Client: The target is the reverse transcriptase/retrotransposon-derived protein RNase H-like domain-containing protein from Seriola dumerili, possibly just one domain of it: MLCSAPALGLPDYKLTFHLYVTDDGNVAAAVLAQMHGERPRPVAYYSKTLPLIVKGMVSCLRAEAAAAIMVEKAQTVILGYPMILHEFDILCM

The starting design is this minibinder: DEDEEVIDEEEERAAEEIFEAFMRIDTNDVEYMRRRWDRAYREIRSADLSIEELEVLAEVAEILRRAPGLGELYSRFYRAVARKLREMLAQ

Predicted structure:
Amino acid sequence: MLCSAPALGLPDYKLTFHLYVTDDGNVAAAVLAQMHGERPRPVAYYSKTLPLIVKGMVSCLRAEAAAAIMVEKAQTVILGYPMILHEFDILCM
Amino acid sequence: DEDEEVIDEEEERAAEEIFEAFMRIDTNDVEYMRRRWDRAYREIRSADLSIEELEVLAEVAEILRRAPGLGELYSRFYRAVARKLREMLAQ
């Protein structure tokens, strides 16, 4: 239950979680944060090598698969509390 | 699990760079997601994806539809995505 990443803040379950997800074609990466005013405070970082079938997809679809992976990983901290998912892929814009 | 908790320095740095890029863009809009998927559907049609790839995407949409905490707007959106992917699988 305790944080697995160093130098990160503990979650405050009164605040909405923000999960920022992207990928570089091979590895999905995510930052879990909470907003204090307009300033984000990181809670956790995640990364995972993408499955081979996902790596073969076009970037827009790969980004959605990365988001699903990271949403499931982050649930160990979010525990079903309110969250906002942010996805970004320059090639899909 | 000890191996799962080790984060590569390159992966951590990449995550922080991505986070900073997100701080310059408002990406929490359902309309933004809809535009992304409109483009994705055009690319799927041209790429001639396999049945297995479409099945993976349908599961991705279902995961996002069911995700606790995302809210009803996301659930409705990804329900529509899953339906469209199933229609493509039926061709």

Consultant: Every structure and binding outcome here is a computed prediction, not an assay result.

Client: The first round is E11A+F22H+E43D. Binder E11 has no steady contact, F22 rests against target Y20, H86 and F88, and E43 meets target V58. True or false: this variant would outperform the starting design.

Consultant: False, it is predicted to underperform, so the start remains the working design. H22 keeps those neighbours and hydrogen-bonds to the target's V21 backbone, but binder P68 and G69 lose their backbone hydrogen bonds. Those losses may outweigh the gain.

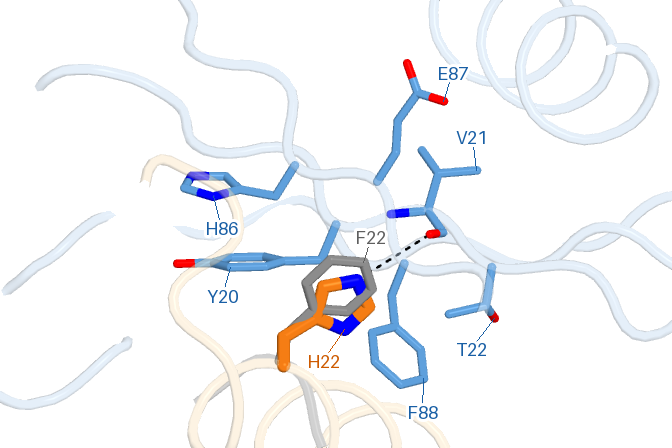
F22H near target Y20, V21, H86 and F88, with the old side chain gray, the new one orange and target residues blue. Only one of the repeated predictions is pictured each time, with dashes for its possible hydrogen bonds; the text goes by what most predictions agree on, which may be fewer bonds.

Client: Is binding lost with R36I+Y74W? Binder R36, in helix 2, forms salt bridges with target E64 and E87. Y74, in helix 4, hydrogen-bonds to the target's L85 backbone.

Consultant: Yes, predicted binding declines sharply. Both new side chains only graze the target. Isoleucine cannot pair with the glutamates, a likely cost, though W74 may contribute.

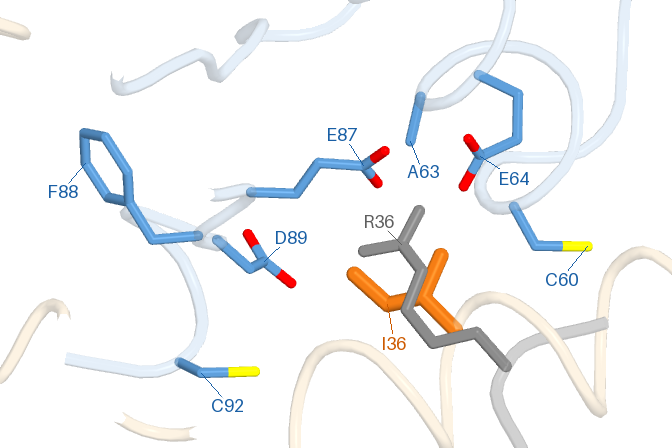
R36I beside target C60, E64 and E87.

Client: Classify the effect of F22Y+L64Y on binding: increased, decreased or unchanged. Binder F22 sits among the target's aromatic residues, and L64, in helix 3, lies against target A67 and A68.

Consultant: Greatly decreased, in the prediction. Y22 adds hydrogen bonds to the target backbone, and Y64 bonds to target E64, while binder Y78 loses its bond there. Burying polar hydroxyls may cost more than the new bonds repay.

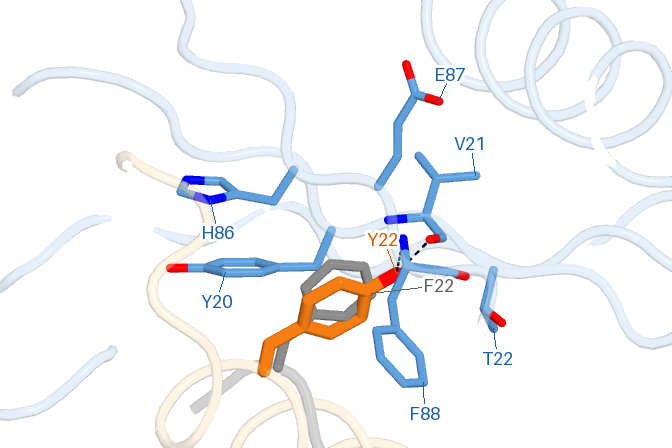
F22Y among target Y20, V21, H86 and F88.

Client: True or false: N28T+R36Y would beat the working design. Binder N28 brushes target I84 and H86, and R36 pairs with the two glutamates.

Consultant: False, it is expected to fall behind. T28 still only brushes target H86. Y36 hydrogen-bonds to target E87, but the salt bridges are gone, again suggesting that this acidic spot prefers a positive charge.

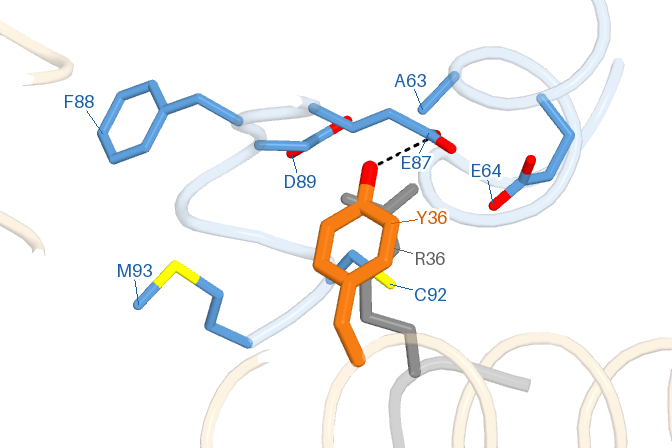
R36Y near target E64, E87 and C92.

Client: Does F22L+P68S lose binding? Binder F22 touches target Y20, H86 and F88. Loop residue P68 touches target Q75 and G80, with a backbone hydrogen bond to Q75.

Consultant: Yes, modelled binding declines. L22 retains only target Y20, and S68 has no lasting contact. Leucine probably covers less of the aromatic patch, and serine may loosen the loop.

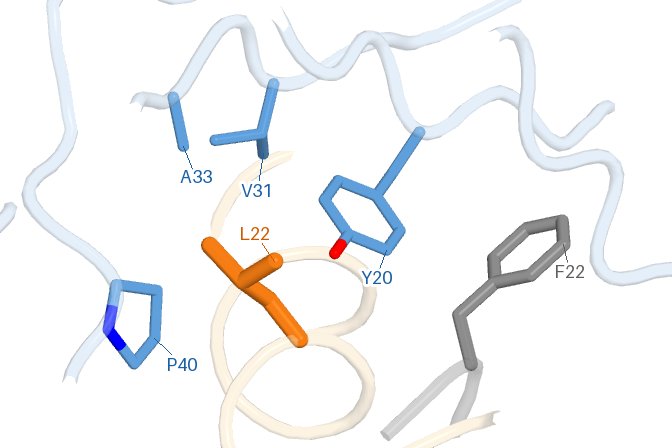
F22L near target Y20, V31 and P40, with the old binder laid onto the new pose.

Client: How would you classify E16F+G69F+L70M? Binder E16 skims target Y45, G69 makes a backbone-to-backbone hydrogen bond with target M83, and L70 rests on target M83 and L85.

Consultant: As a large predicted decrease. F16 reaches target A5 and P6, but F69 only skims the strand and M70 loses contact. The bulkier loop plausibly fits that strand poorly.

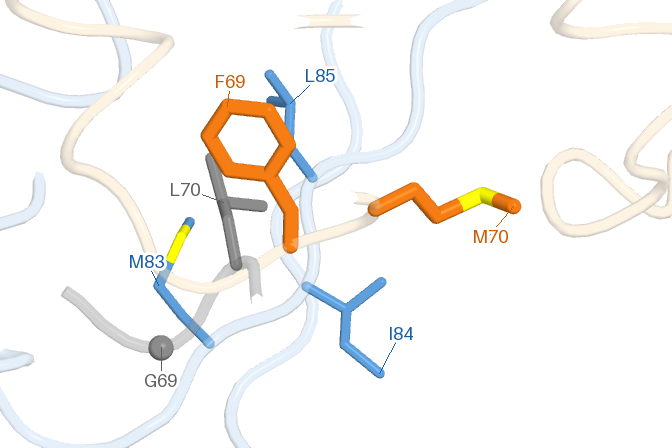
G69F+L70M by target M83, I84 and L85, with the old binder laid onto the new pose.

Client: True or false: F22Y+L70E would outperform the working design. Binder F22 occupies the aromatic patch, and L70 covers target M83 and L85.

Consultant: False, it is predicted to do far worse. Y22 again hydrogen-bonds to the target backbone, while E70 makes no steady contact. A charge probably suits that greasy surface badly, but Y22 now appears in two large declines, so neither replacement is cleared.

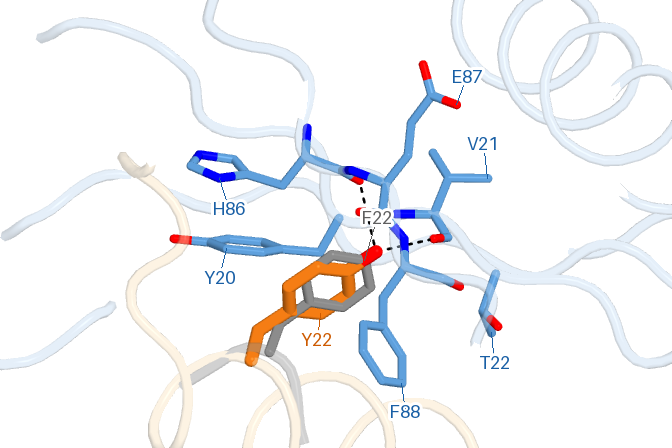
F22Y beside target Y20, V21, H86 and F88.

Client: Is binding lost with Y32N+L64Y+Y74I? Binder Y32 lightly touches target E87, F88 and M93, L64 meets target A67 and A68, and Y74 bonds to the target's L85 backbone.

Consultant: Yes, computed binding drops steeply. The pose shifts, N32 and I74 make no steady contact, and Y64 hydrogen-bonds to target E64 and E87. Tyrosine may be too bulky opposite the target's alanines, although it is never tested alone.

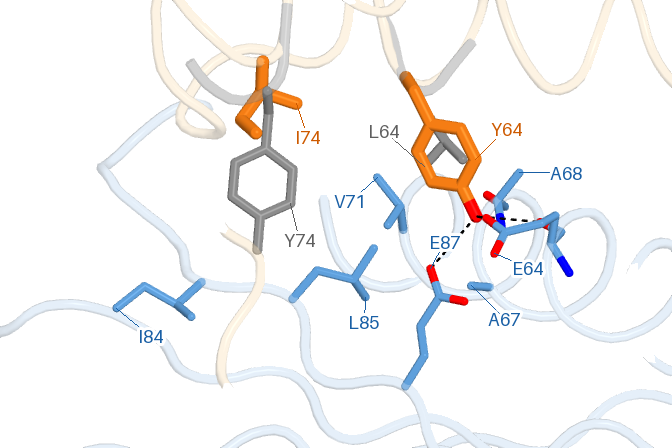
L64Y+Y74I near target E64, A67, A68, L85 and E87.

Client: Classify F19I+E43Q+A67I. Binder F19, in helix 1, touches target Y20 and V31, E43 touches target V58, and loop residue A67 grazes target V71.

Consultant: Predicted binding is increased, and this becomes the working design. The pose shifts. I19 nestles against target V31, P40 and P42, Q43 hydrogen-bonds to the backbone of target C60 and L61, and I67 reaches target V71, M83 and L85. Better hydrophobic filling and an amide that can donate hydrogen bonds are plausible reasons, but the credit cannot be divided.

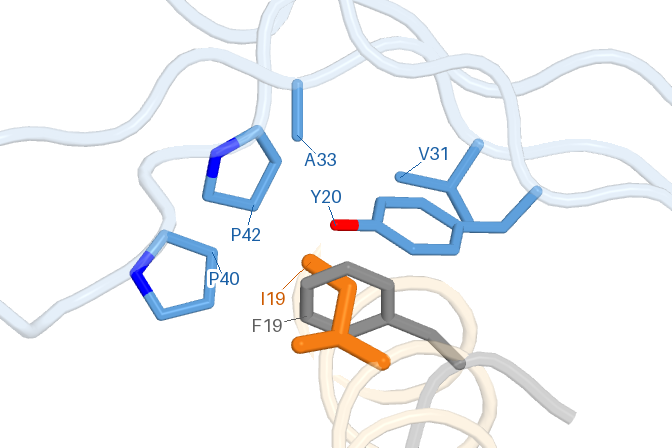
F19I among target Y20, V31, P40 and P42.

Client: True or false: E53Q+Y74A would outperform this new working design. Binder E53 lies against target I53 and M57, and Y74 now hydrogen-bonds to target E64 and E87.

Consultant: False, the two are predicted to roughly tie, so nothing is carried forward. Q53 adds a hydrogen bond to the target's I53 backbone, and A74 loses contact. Either the tyrosine's bonds are dispensable or gains elsewhere offset them.

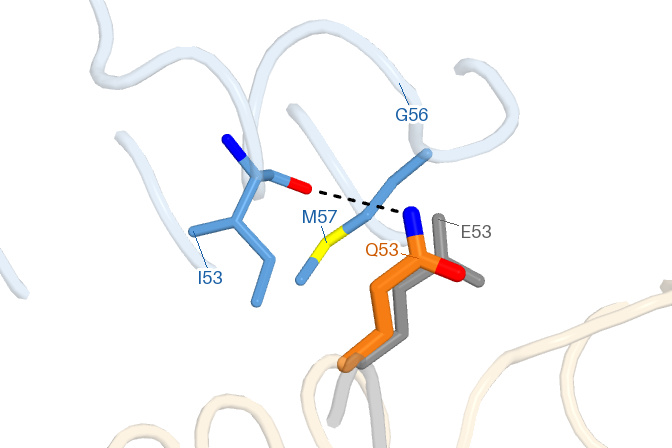
E53Q beside target I53, G56 and M57.

Client: Is binding lost with E52K+I63M+Y74L? Binder E52 touches target I53, I63 touches target A68, V71 and E72, and Y74 bonds to the glutamates.

Consultant: Yes, the predicted decline is large. K52 hardly reaches target I53, M63 keeps the same neighbours, and L74 makes no steady contact. Since the A74 variant ties, losing the tyrosine is an incomplete explanation. The charge reversal or the more flexible methionine may matter.

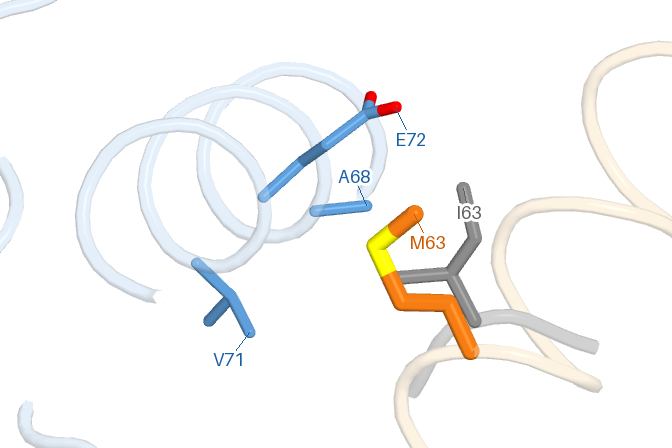
I63M against target A68, V71 and E72.

Client: Classify D3Y+M33Q. Neither binder residue has a steady contact with the target.

Consultant: Increased, by prediction, and both replacements join the working design. Neither new side chain holds a contact either. Elsewhere, binder I7 meets target L8, W37 regains target E64, and Q43 trades its bond to target L61 for one to S59. Any benefit seems indirect, and the contacts do not reveal its cause.

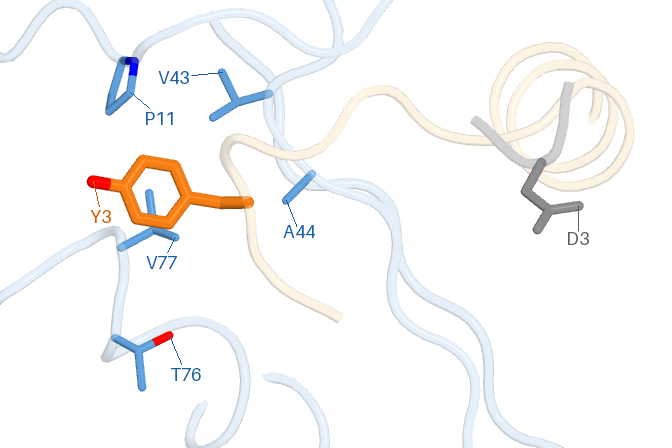
D3Y with target P11, V43, A44, T76 and V77, and the old binder laid onto the new pose.

Client: True or false: E4I+I19L+Q43I would do better still. Binder E4 touches target L10, I19 touches target V31, P40 and P42, and Q43 hydrogen-bonds to target S59 and the C60 backbone.

Consultant: False, it is expected to underperform. I4 loses contact, while L19 keeps its neighbours and adds target Y20. I43 stays against the target but cannot make the amide's hydrogen bonds, a likely cost.

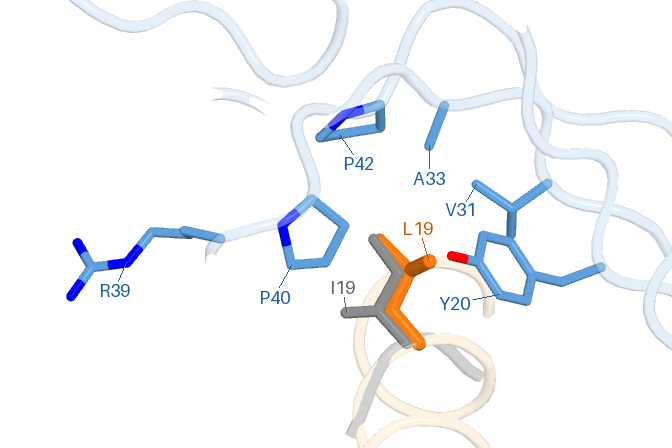
I19L among target Y20, V31, P40 and P42.

Client: Is binding lost with E2D+V6P? Both sit in the binder's N-terminal tail, without steady target contact.

Consultant: No, it is predicted to be about preserved, and the working design stays. The new residues also make no contact, which probably explains the tolerance.

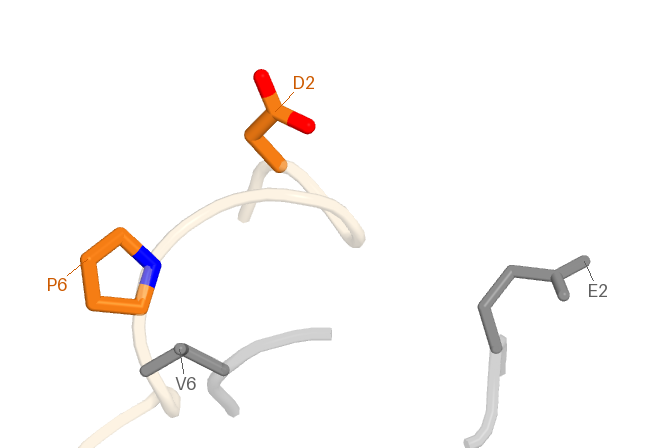
E2D+V6P, with the old binder laid onto the new pose and no target residue close enough to draw.

Client: Classify I7P+E72P. Binder I7 touches target L8, while binder E72, in helix 4, has no steady partner.

Consultant: Essentially unchanged in the model, so neither is kept. Neither proline holds a contact, suggesting that the touch on target L8 contributes little.

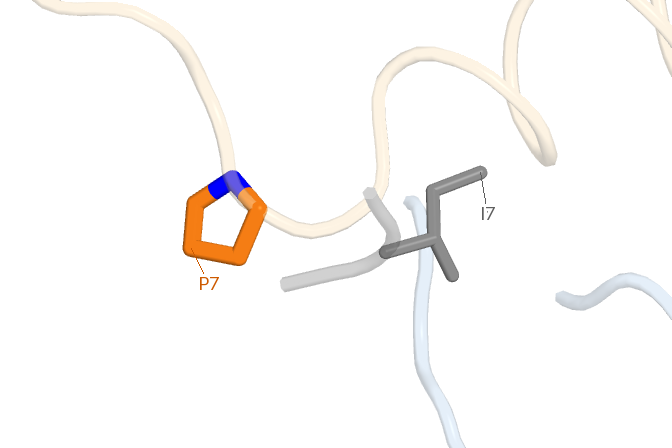
I7P, with the old binder laid onto the new pose and no target residue within drawing range.

Client: True or false: T27A+G69N would outperform the working design. Binder loop residue T27 touches target F88, and G69 no longer has a steady contact.

Consultant: False, it is predicted to underperform. Neither new residue engages the target, and binder Q43 bonds to target L61 instead of S59. Losing the F88 contact may hurt, as may replacing a flexible loop glycine.

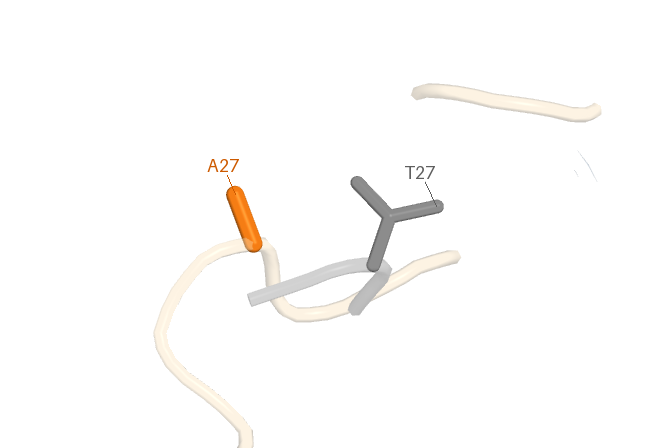
T27A, with the old binder laid onto the new pose and no target residue near enough to show.

Client: Is binding lost with Y3F+L57F? Binder Y3 has no steady contact, and L57, in helix 3, rests against target M57 and L61.

Consultant: Yes, predicted binding falls sharply. F3 holds no contact. F57 leaves target M57 for E64 while keeping L61, and binder W37 loses its contact with target E64. The ring may crowd this spot, though an indirect effect of F3 is possible.

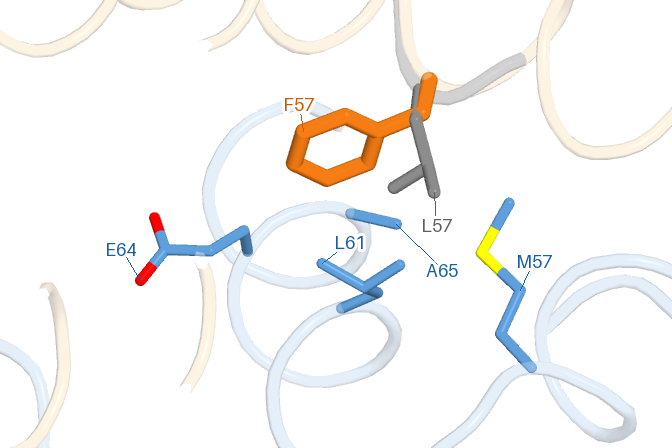
L57F near target M57, L61, E64 and A65.

Client: Which design is best overall?

Consultant: The one carrying F19I+E43Q+A67I and D3Y+M33Q. It is predicted to bind far better than the start, with a confidently modelled interface. Its sequence is: DEYEEVIDEEEERAAEEIIEAFMRIDTNDVEYQRRRWDRAYRQIRSADLSIEELEVLAEVAEILRRIPGLGELYSRFYRAVARKLREMLAQ

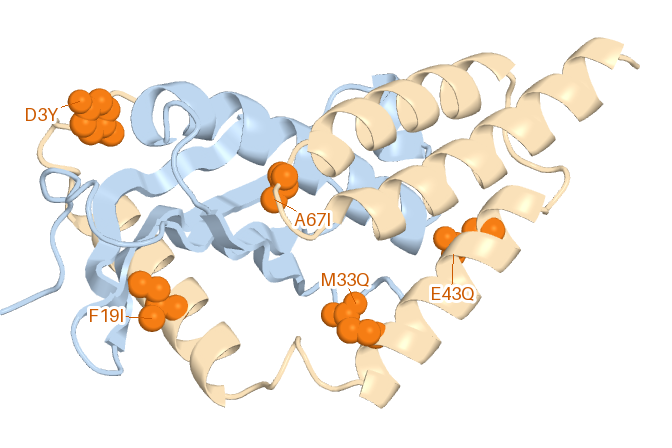
The final complex, with the target pale blue, the binder pale orange and side chains that differ from the start as orange spheres.

Client: What does this target want from a binder?

Consultant: Replacements always come in groups here, so single-position preferences are inferences. The predictions favor a broad hydrophobic face. Binder I19 sits on target V31, P40 and P42, and F22 on target Y20, H86 and F88. Aliphatic L57, V60, I63 and L64 follow the target helix around L61 and A68, while I67 and L70 cover the strand at target L85.

They also favor well-placed polar groups: a positive charge at binder 36 for target E64 and E87, and an amide at binder 43 for target S59 and the C60 backbone. Binder Y74 bonds to those same glutamates but may be dispensable, and tail positions 2, 6 and 7 appear tolerant.

The predictions argue against aromatic rings at binder 57 or 64, a charge at 70, neutral residues at 36, and replacing F22 or G69. Extra hydrogen bonds alone do not reliably improve predicted binding.